The target is Holliday junction resolvase: MPIKTYHKGARAERELIHFLNARGFSCVRSASSGGYMYPVDVVAMKKDVILTFEIKSWAKKPKLDKSKMARFKEWSANAGAFPFLAWYNENRWRFLTLKQAEENQYEDENWMSLDNLISVFGV

The starting binder is a nanobody, with both chains numbered sequentially: QVQLQESGGGSVQAGGSLKLSCAASGRNITVLLMGWFRQAPGQDREFVATITRNGTTDYADSVKGRFTISRDNAKNTGYLQMNSLKPEDTAVYYCAALVIEDGDPEGIRYYWGQGTQVTVSS

The two are predicted to dock like this:
Amino acid sequence: MPIKTYHKGARAERELIHFLNARGFSCVRSASSGGYMYPVDVVAMKKDVILTFEIKSWAKKPKLDKSKMARFKEWSANAGAFPFLAWYNENRWRFLTLKQAEENQYEDENWMSLDNLISVFGV
Amino acid sequence: QVQLQESGGGSVQAGGSLKLSCAASGRNITVLLMGWFRQAPGQDREFVATITRNGTTDYADSVKGRFTISRDNAKNTGYLQMNSLKPEDTAVYYCAALVIEDGDPEGIRYYWGQGTQVTVSS
């Protein structure tokens, strides 16, 4: 029986992980049922770089609520990670920094592409 | 606190050249990515070029072979050499940069300059 809930986030998480693995990152995803208890959807590591992602695959532009943002921030800061809100929509990824999400700066021009993210942190 | 200052815009005839500069200023900053976007009247802002701190470049298809992006990490300054300019290159050019302050990863954020006009006449 197929899963009836919206598990686009879990599928999107796996697709991002596969892309990052191909680029030499080591990745861990959180349990699919544990977003509340696990404030980070994906952790990606390469050498001494740690990236943390909160992943949304919604059709509409996502915003992080305050309690989720606070937990995501704390976890990421403890890890010394670069935190991003990752939006998968229309077969493309866009990334907003957590800082800009805190500042409510969700305008389209503030989201970076996956290619830019990889160029900055890959290799 | 972090500010991007563009310069080098102006008017030129088709086939001409211009060089844009973007200086990032701020206390104890590292510029991870620097780039250029442009916006023509009535249009959305479009990607032009980016360069990472280690020199990896990316270009929009419309400017490949004509534009060259570079940077001087010691000055936190990026440059866009624009050759073989066409009237369709006319736009306000915005510098953008992904910056961390004081080595703090969670403070990473994207900054924009105020833009510089480039006008290419036939």

All structures and binding effects described here are computed predictions, not measurements.

## Trial 1: Positions 108 and 109

The edits are I to V at position 108 and R to E at position 109, in the binder's CDR3. I108 rests against target F82 and T97, with a backbone hydrogen bond to T97. R109 lies along target K99 and Q100, forms a salt bridge with E103 and hydrogen-bonds to Q105.

The pair yields a binder predicted to grip far less firmly than the starting design, which remains the incumbent. No reliable pose emerges. Reversing the charge beside target E103 probably causes repulsion, though the smaller valine may also matter.

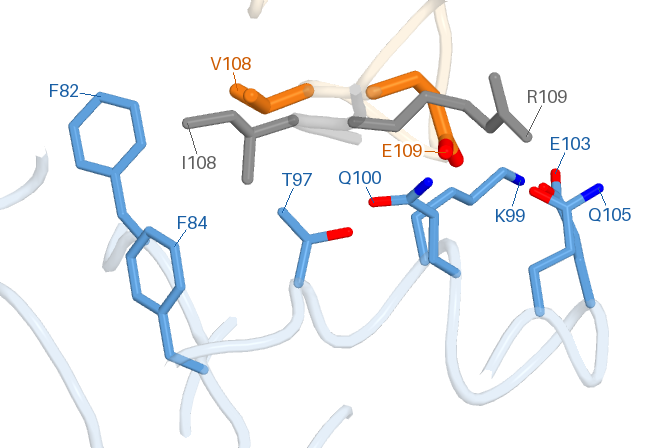
R109E and I108V, overlaid on the earlier pose near target F82 and E103, with old side chains gray, new ones orange and target residues blue. Only one of the repeated predictions is pictured each time, with dashes for its possible hydrogen bonds; the text goes by what most predictions agree on, which may be fewer bonds.

## Trial 2: Positions 56 and 109

The edits are T to L at position 56, in CDR2, and R to P at position 109. T56 has no steady target contact, while R109 pairs with target E103.

The computed verdict is strongly detrimental, and the binder's placement is uncertain. Proline removes the charge and constrains the backbone, making it the likelier cause.

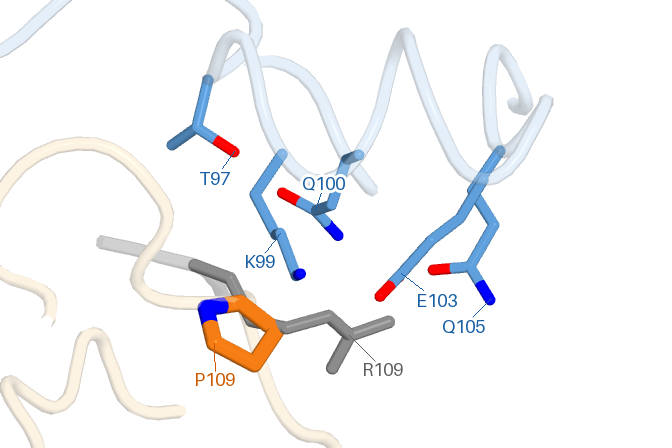
R109P, overlaid on the earlier pose near target Q100 and E103.

## Trial 3: Positions 58 and 108

The edits are D to S at position 58, which has no lasting target contact, and I to E at position 108, which meets target F82 and T97.

Against the incumbent, the variant ranks far lower for predicted binding and has no dependable pose. Burying a charge against an aromatic ring is plausibly the main cost.

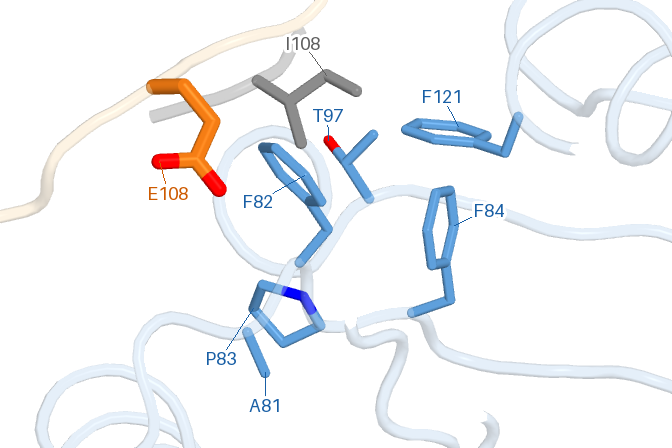
I108E beside target F82, F84 and T97.

## Trial 4: Position 52

The edit is T to S at position 52, where the binder's CDR2 meets target S119.

Predicted recognition of the target is better, and this variant becomes the incumbent. S52 keeps the contact, while binder T56 now reaches S119 and binder Y110 settles against target Q100. Dropping a methyl group while keeping the hydroxyl may let the loop sit closer.

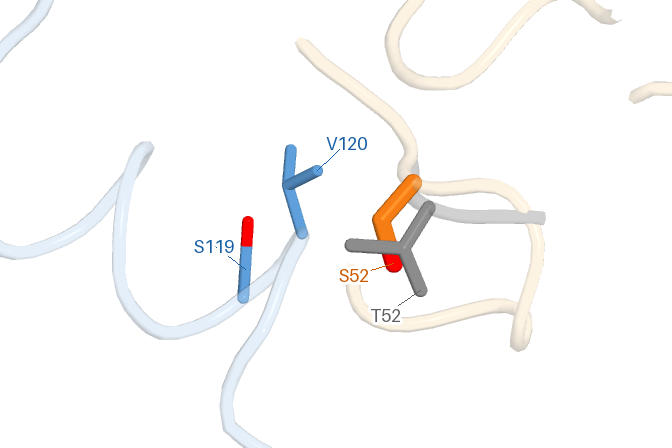
T52S beside target S119 and V120.

## Trial 5: Positions 98 and 109

The edits are L to A at position 98 and R to I at position 109. L98, in CDR3, covers target M112 and V120; R109 bridges to target E103.

What they produce is much weaker predicted binding, without a credible pose. Alanine offers less hydrophobic surface and isoleucine cannot form a salt bridge, so either could be responsible.

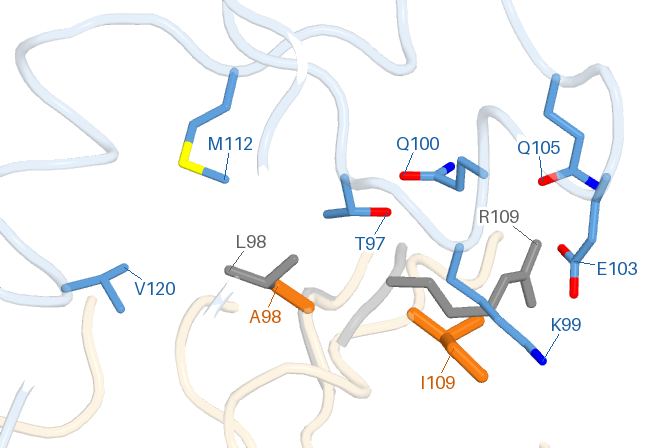
R109I and L98A, overlaid on the earlier pose near target E103, M112 and V120.

## Trial 6: Positions 107 and 109

The edits are G to E at position 107, which grazes target K99, and R to H at position 109, the partner of target E103.

They yield a binder expected to hold far less firmly, with its position unresolved. Histidine is shorter than arginine and mostly neutral, and replacing glycine may strain the loop.

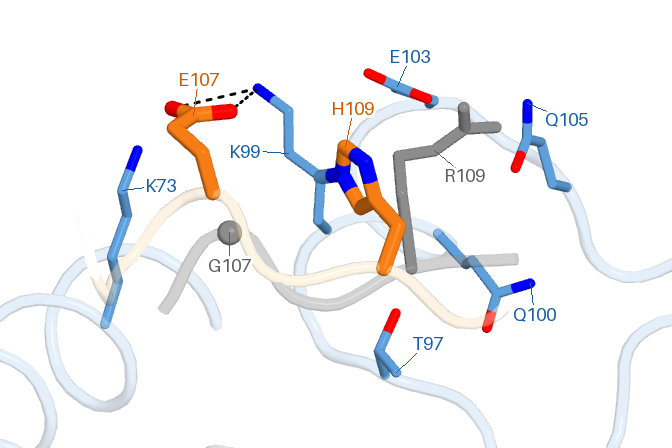
R109H and G107E near target K99 and E103.

## Trial 7: Positions 98 and 109

The edits are L to I at position 98, against target M112 and V120, and R to Q at position 109, against target K99, Q100 and E103.

The modelled verdict is highly detrimental, with no trustworthy pose. Glutamine's hydrogen bonds may not replace a charge, but isoleucine's different branching could also contribute.

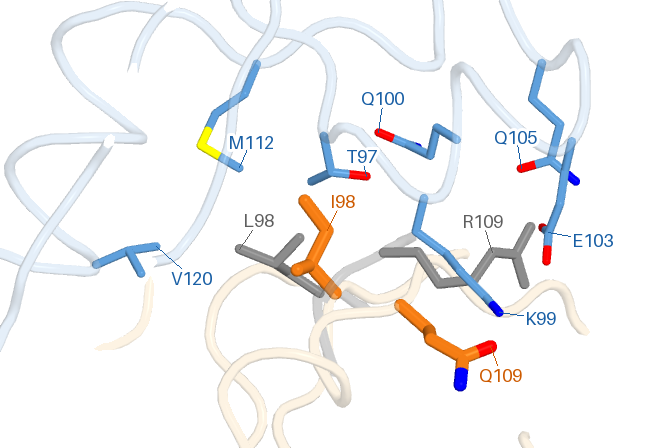
R109Q and L98I near target E103, M112 and V120.

## Trial 8: Positions 32 and 110

The edits are L to Q at position 32, in CDR1, and Y to Q at position 110, in CDR3. L32 touches target V120. Y110 lies against target Q100, N110 and M112, and its backbone hydrogen-bonds to Q100.

The variant ranks far below the incumbent for predicted binding. Binder Q32 still meets V120, but binder Q110 only brushes target Q100, E109 and N110, without the hydrogen bond. Binder R109 also loses its packing against target E103, suggesting that the ring helps seat this stretch of loop.

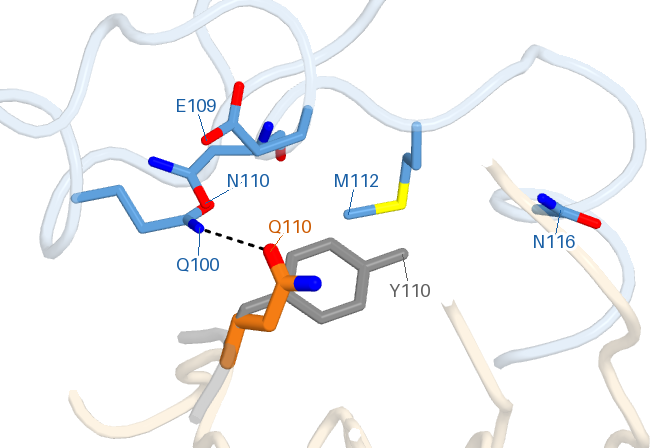
Y110Q among target Q100, N110 and M112.

## Trial 9: Position 107

The edit is G to Y at position 107, which makes only glancing contact with target K99.

Predicted recognition is poorer. Y107 now leans on K99, so the contacts do not explain the loss. Perhaps the loop needs glycine's backbone freedom.

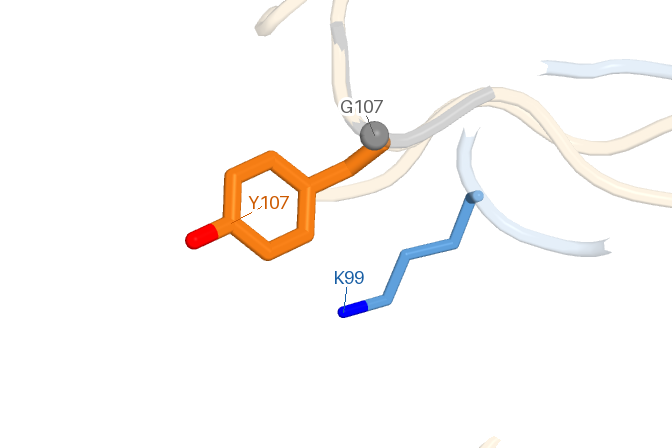
G107Y beside target K99.

## Trial 10: Positions 52 and 106

The edits are S to E at position 52 and E to K at position 106. S52 meets target S119, and E106, in CDR3, forms a salt bridge with target K73 in the incumbent.

What results is much weaker predicted binding and no settled pose. Lysine may repel K73, while glutamate may crowd the space beside S119.

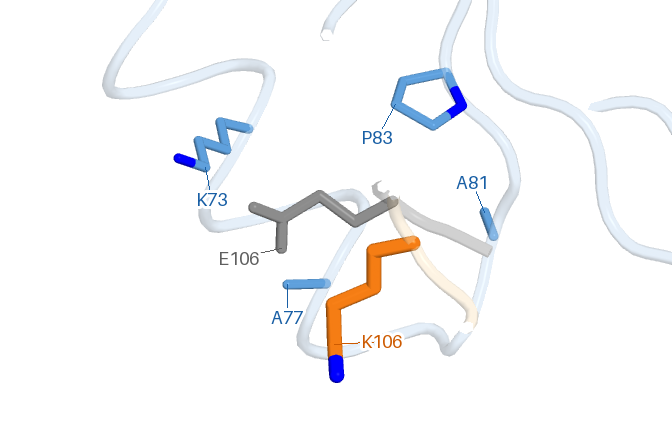
E106K near target K73 and A77.

## Trial 11: Position 108

The edit is I to H at position 108, next to target F82 and T97.

This yields a binder predicted to grip far less firmly, and it cannot be placed reliably. The lone edit suggests that a rigid, polar ring suits this largely hydrophobic site poorly.

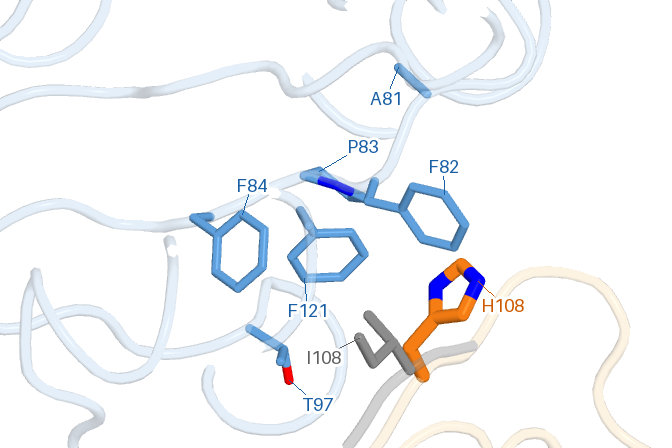
I108H among target F82, F84, T97 and F121.

## Trial 12: Positions 105 and 108

The edits are P to T at position 105, which sits against target G80 and F82, and I to Y at position 108, against target F82 and T97.

The computed verdict is severely detrimental, leaving the pose in doubt. Tyrosine may be too bulky, and losing proline may loosen CDR3.

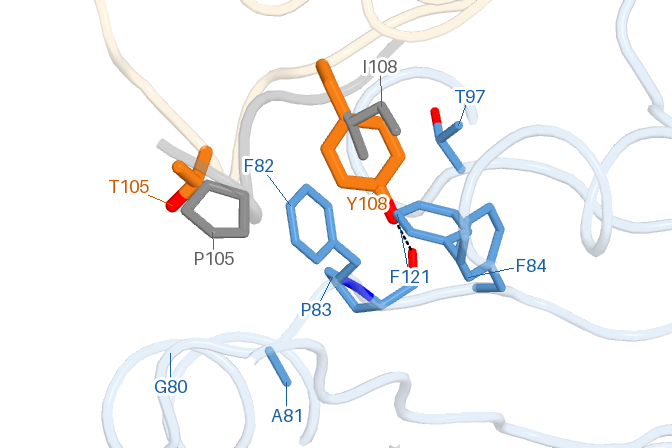
I108Y and P105T near target G80, F82 and T97.

## Trial 13: Positions 98 and 106

The edits are L to Y at position 98, over target M112 and V120, and E to D at position 106, opposite target K73.

Compared with the incumbent, the variant ranks far lower for predicted binding and lacks a convincing pose. Tyrosine may overfill its site, while aspartate keeps the charge but shortens the reach.

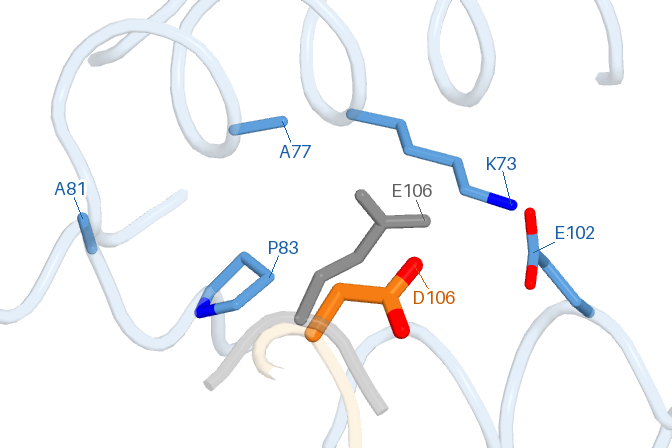
E106D near target K73 and A77.

## Trial 14: Positions 50 and 98

The edits are T to S at position 50, which lightly touches target N116, and L to P at position 98, which contacts target M112 and V120.

Predicted recognition is much poorer, with no clear binding position. Proline probably distorts the base of CDR3, although serine's share is unknown.

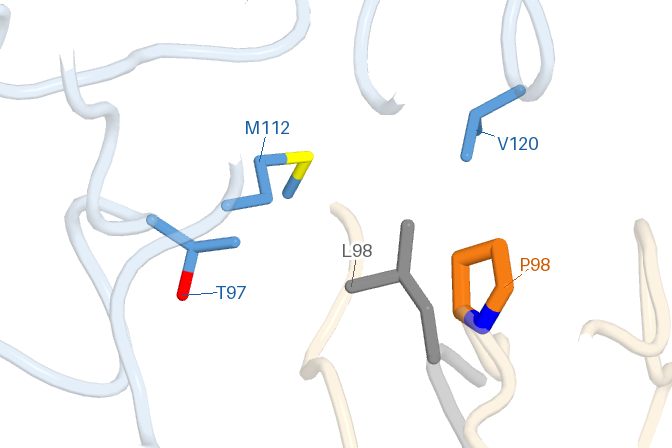
L98P near target M112 and V120.

## Trial 15: Positions 98 and 110

The edits are L to I at position 98, beside target M112 and V120, and Y to V at position 110, beside target Q100, N110 and M112.

What they produce is far weaker predicted binding and an undetermined pose. Both alter the surface facing M112, and valine probably cannot span the area that tyrosine covers.

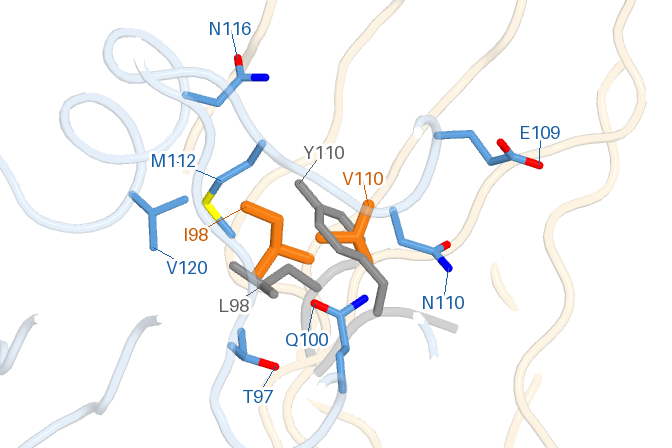
Y110V and L98I around target Q100, N110 and M112.

## Trial 16: Positions 54 and 108

The edits are N to S at position 54, in CDR2, and I to L at position 108. N54 skims target S119, while I108 contacts target F82 and T97.

They yield a binder predicted to grip more firmly, and both are carried into the new incumbent. S54 brushes target S119 and V123. L108 retains the old contacts, including the backbone hydrogen bond, and adds target F84 and F121. Binder E106 gains contact with target A77 but loses its salt bridge to K73.

Leucine branches farther from the backbone than isoleucine, which plausibly lets it fill the aromatic pocket better. The two edits' contributions cannot be separated, however.

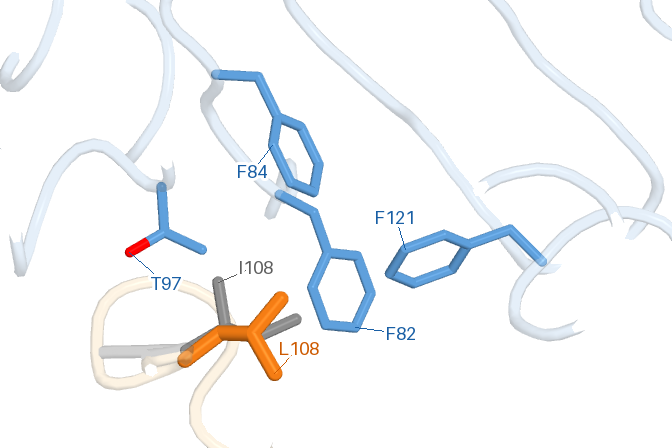
I108L among target F82, F84, T97 and F121.

## Trial 17: Positions 56 and 106

The edits are T to I at position 56, against target S119, and E to L at position 106, against target K73 and A77.

The computed verdict is beneficial, so this variant becomes the incumbent. I56 stays on S119, and L106 keeps K73 and A77 while adding target P83. Binder S52 gains a hydrogen bond to the S119 backbone, and binder F37 loses contact with target E109.

With the salt bridge already gone, leucine probably suits the nonpolar surface of A77, P83 and the K73 stem, though either edit could drive the gain.

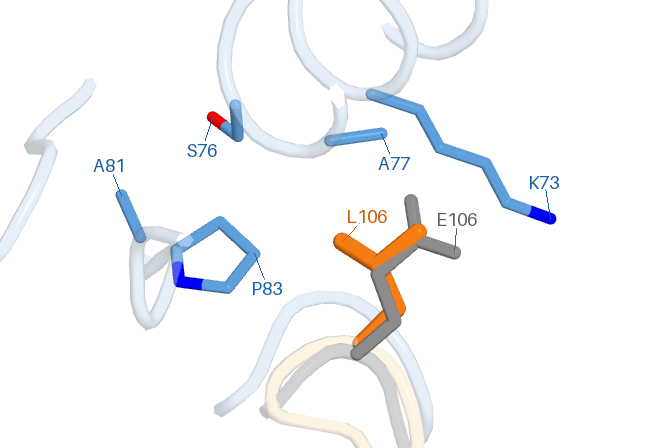
E106L among target K73, A77 and P83.

## What the target wants

The best design combines S52, S54, I56, L106 and L108, and its predicted binding is far better than the starting design's: QVQLQESGGGSVQAGGSLKLSCAASGRNITVLLMGWFRQAPGQDREFVATISRSGITDYADSVKGRFTISRDNAKNTGYLQMNSLKPEDTAVYYCAALVIEDGDPLGLRYYWGQGTQVTVSS

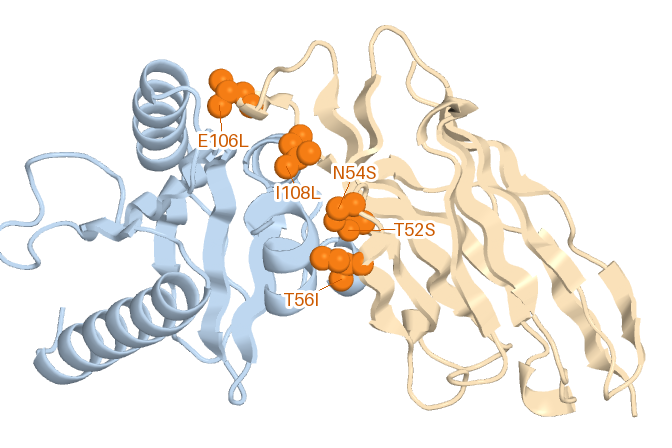
The final complex, with the target pale blue, the binder pale orange and side chains that differ from the start as orange spheres.

The predictions favor a CDR3 that presents nonpolar side chains to the surface around target F82: P105, L106 and, in the aromatic pocket, L108. Beside these, they favor binder R109 opposite target E103, and binder Y110 and L98 near target Q100 and M112, respectively. These last three were only replaced in paired edits, so their individual importance is inferred.

In CDR2, the predictions favor a small serine at position 52 against target S119, with S54 and I56 alongside. The final model also places binder L32 and L33 on target V120, and pairs binder T50, R45 and W112 with target N116, E109 and N110, respectively.

The predictions argue against charged residues or polar rings at position 108, bulk at 107, losing the arginine at 109 or the tyrosine at 110, and reshaping L98.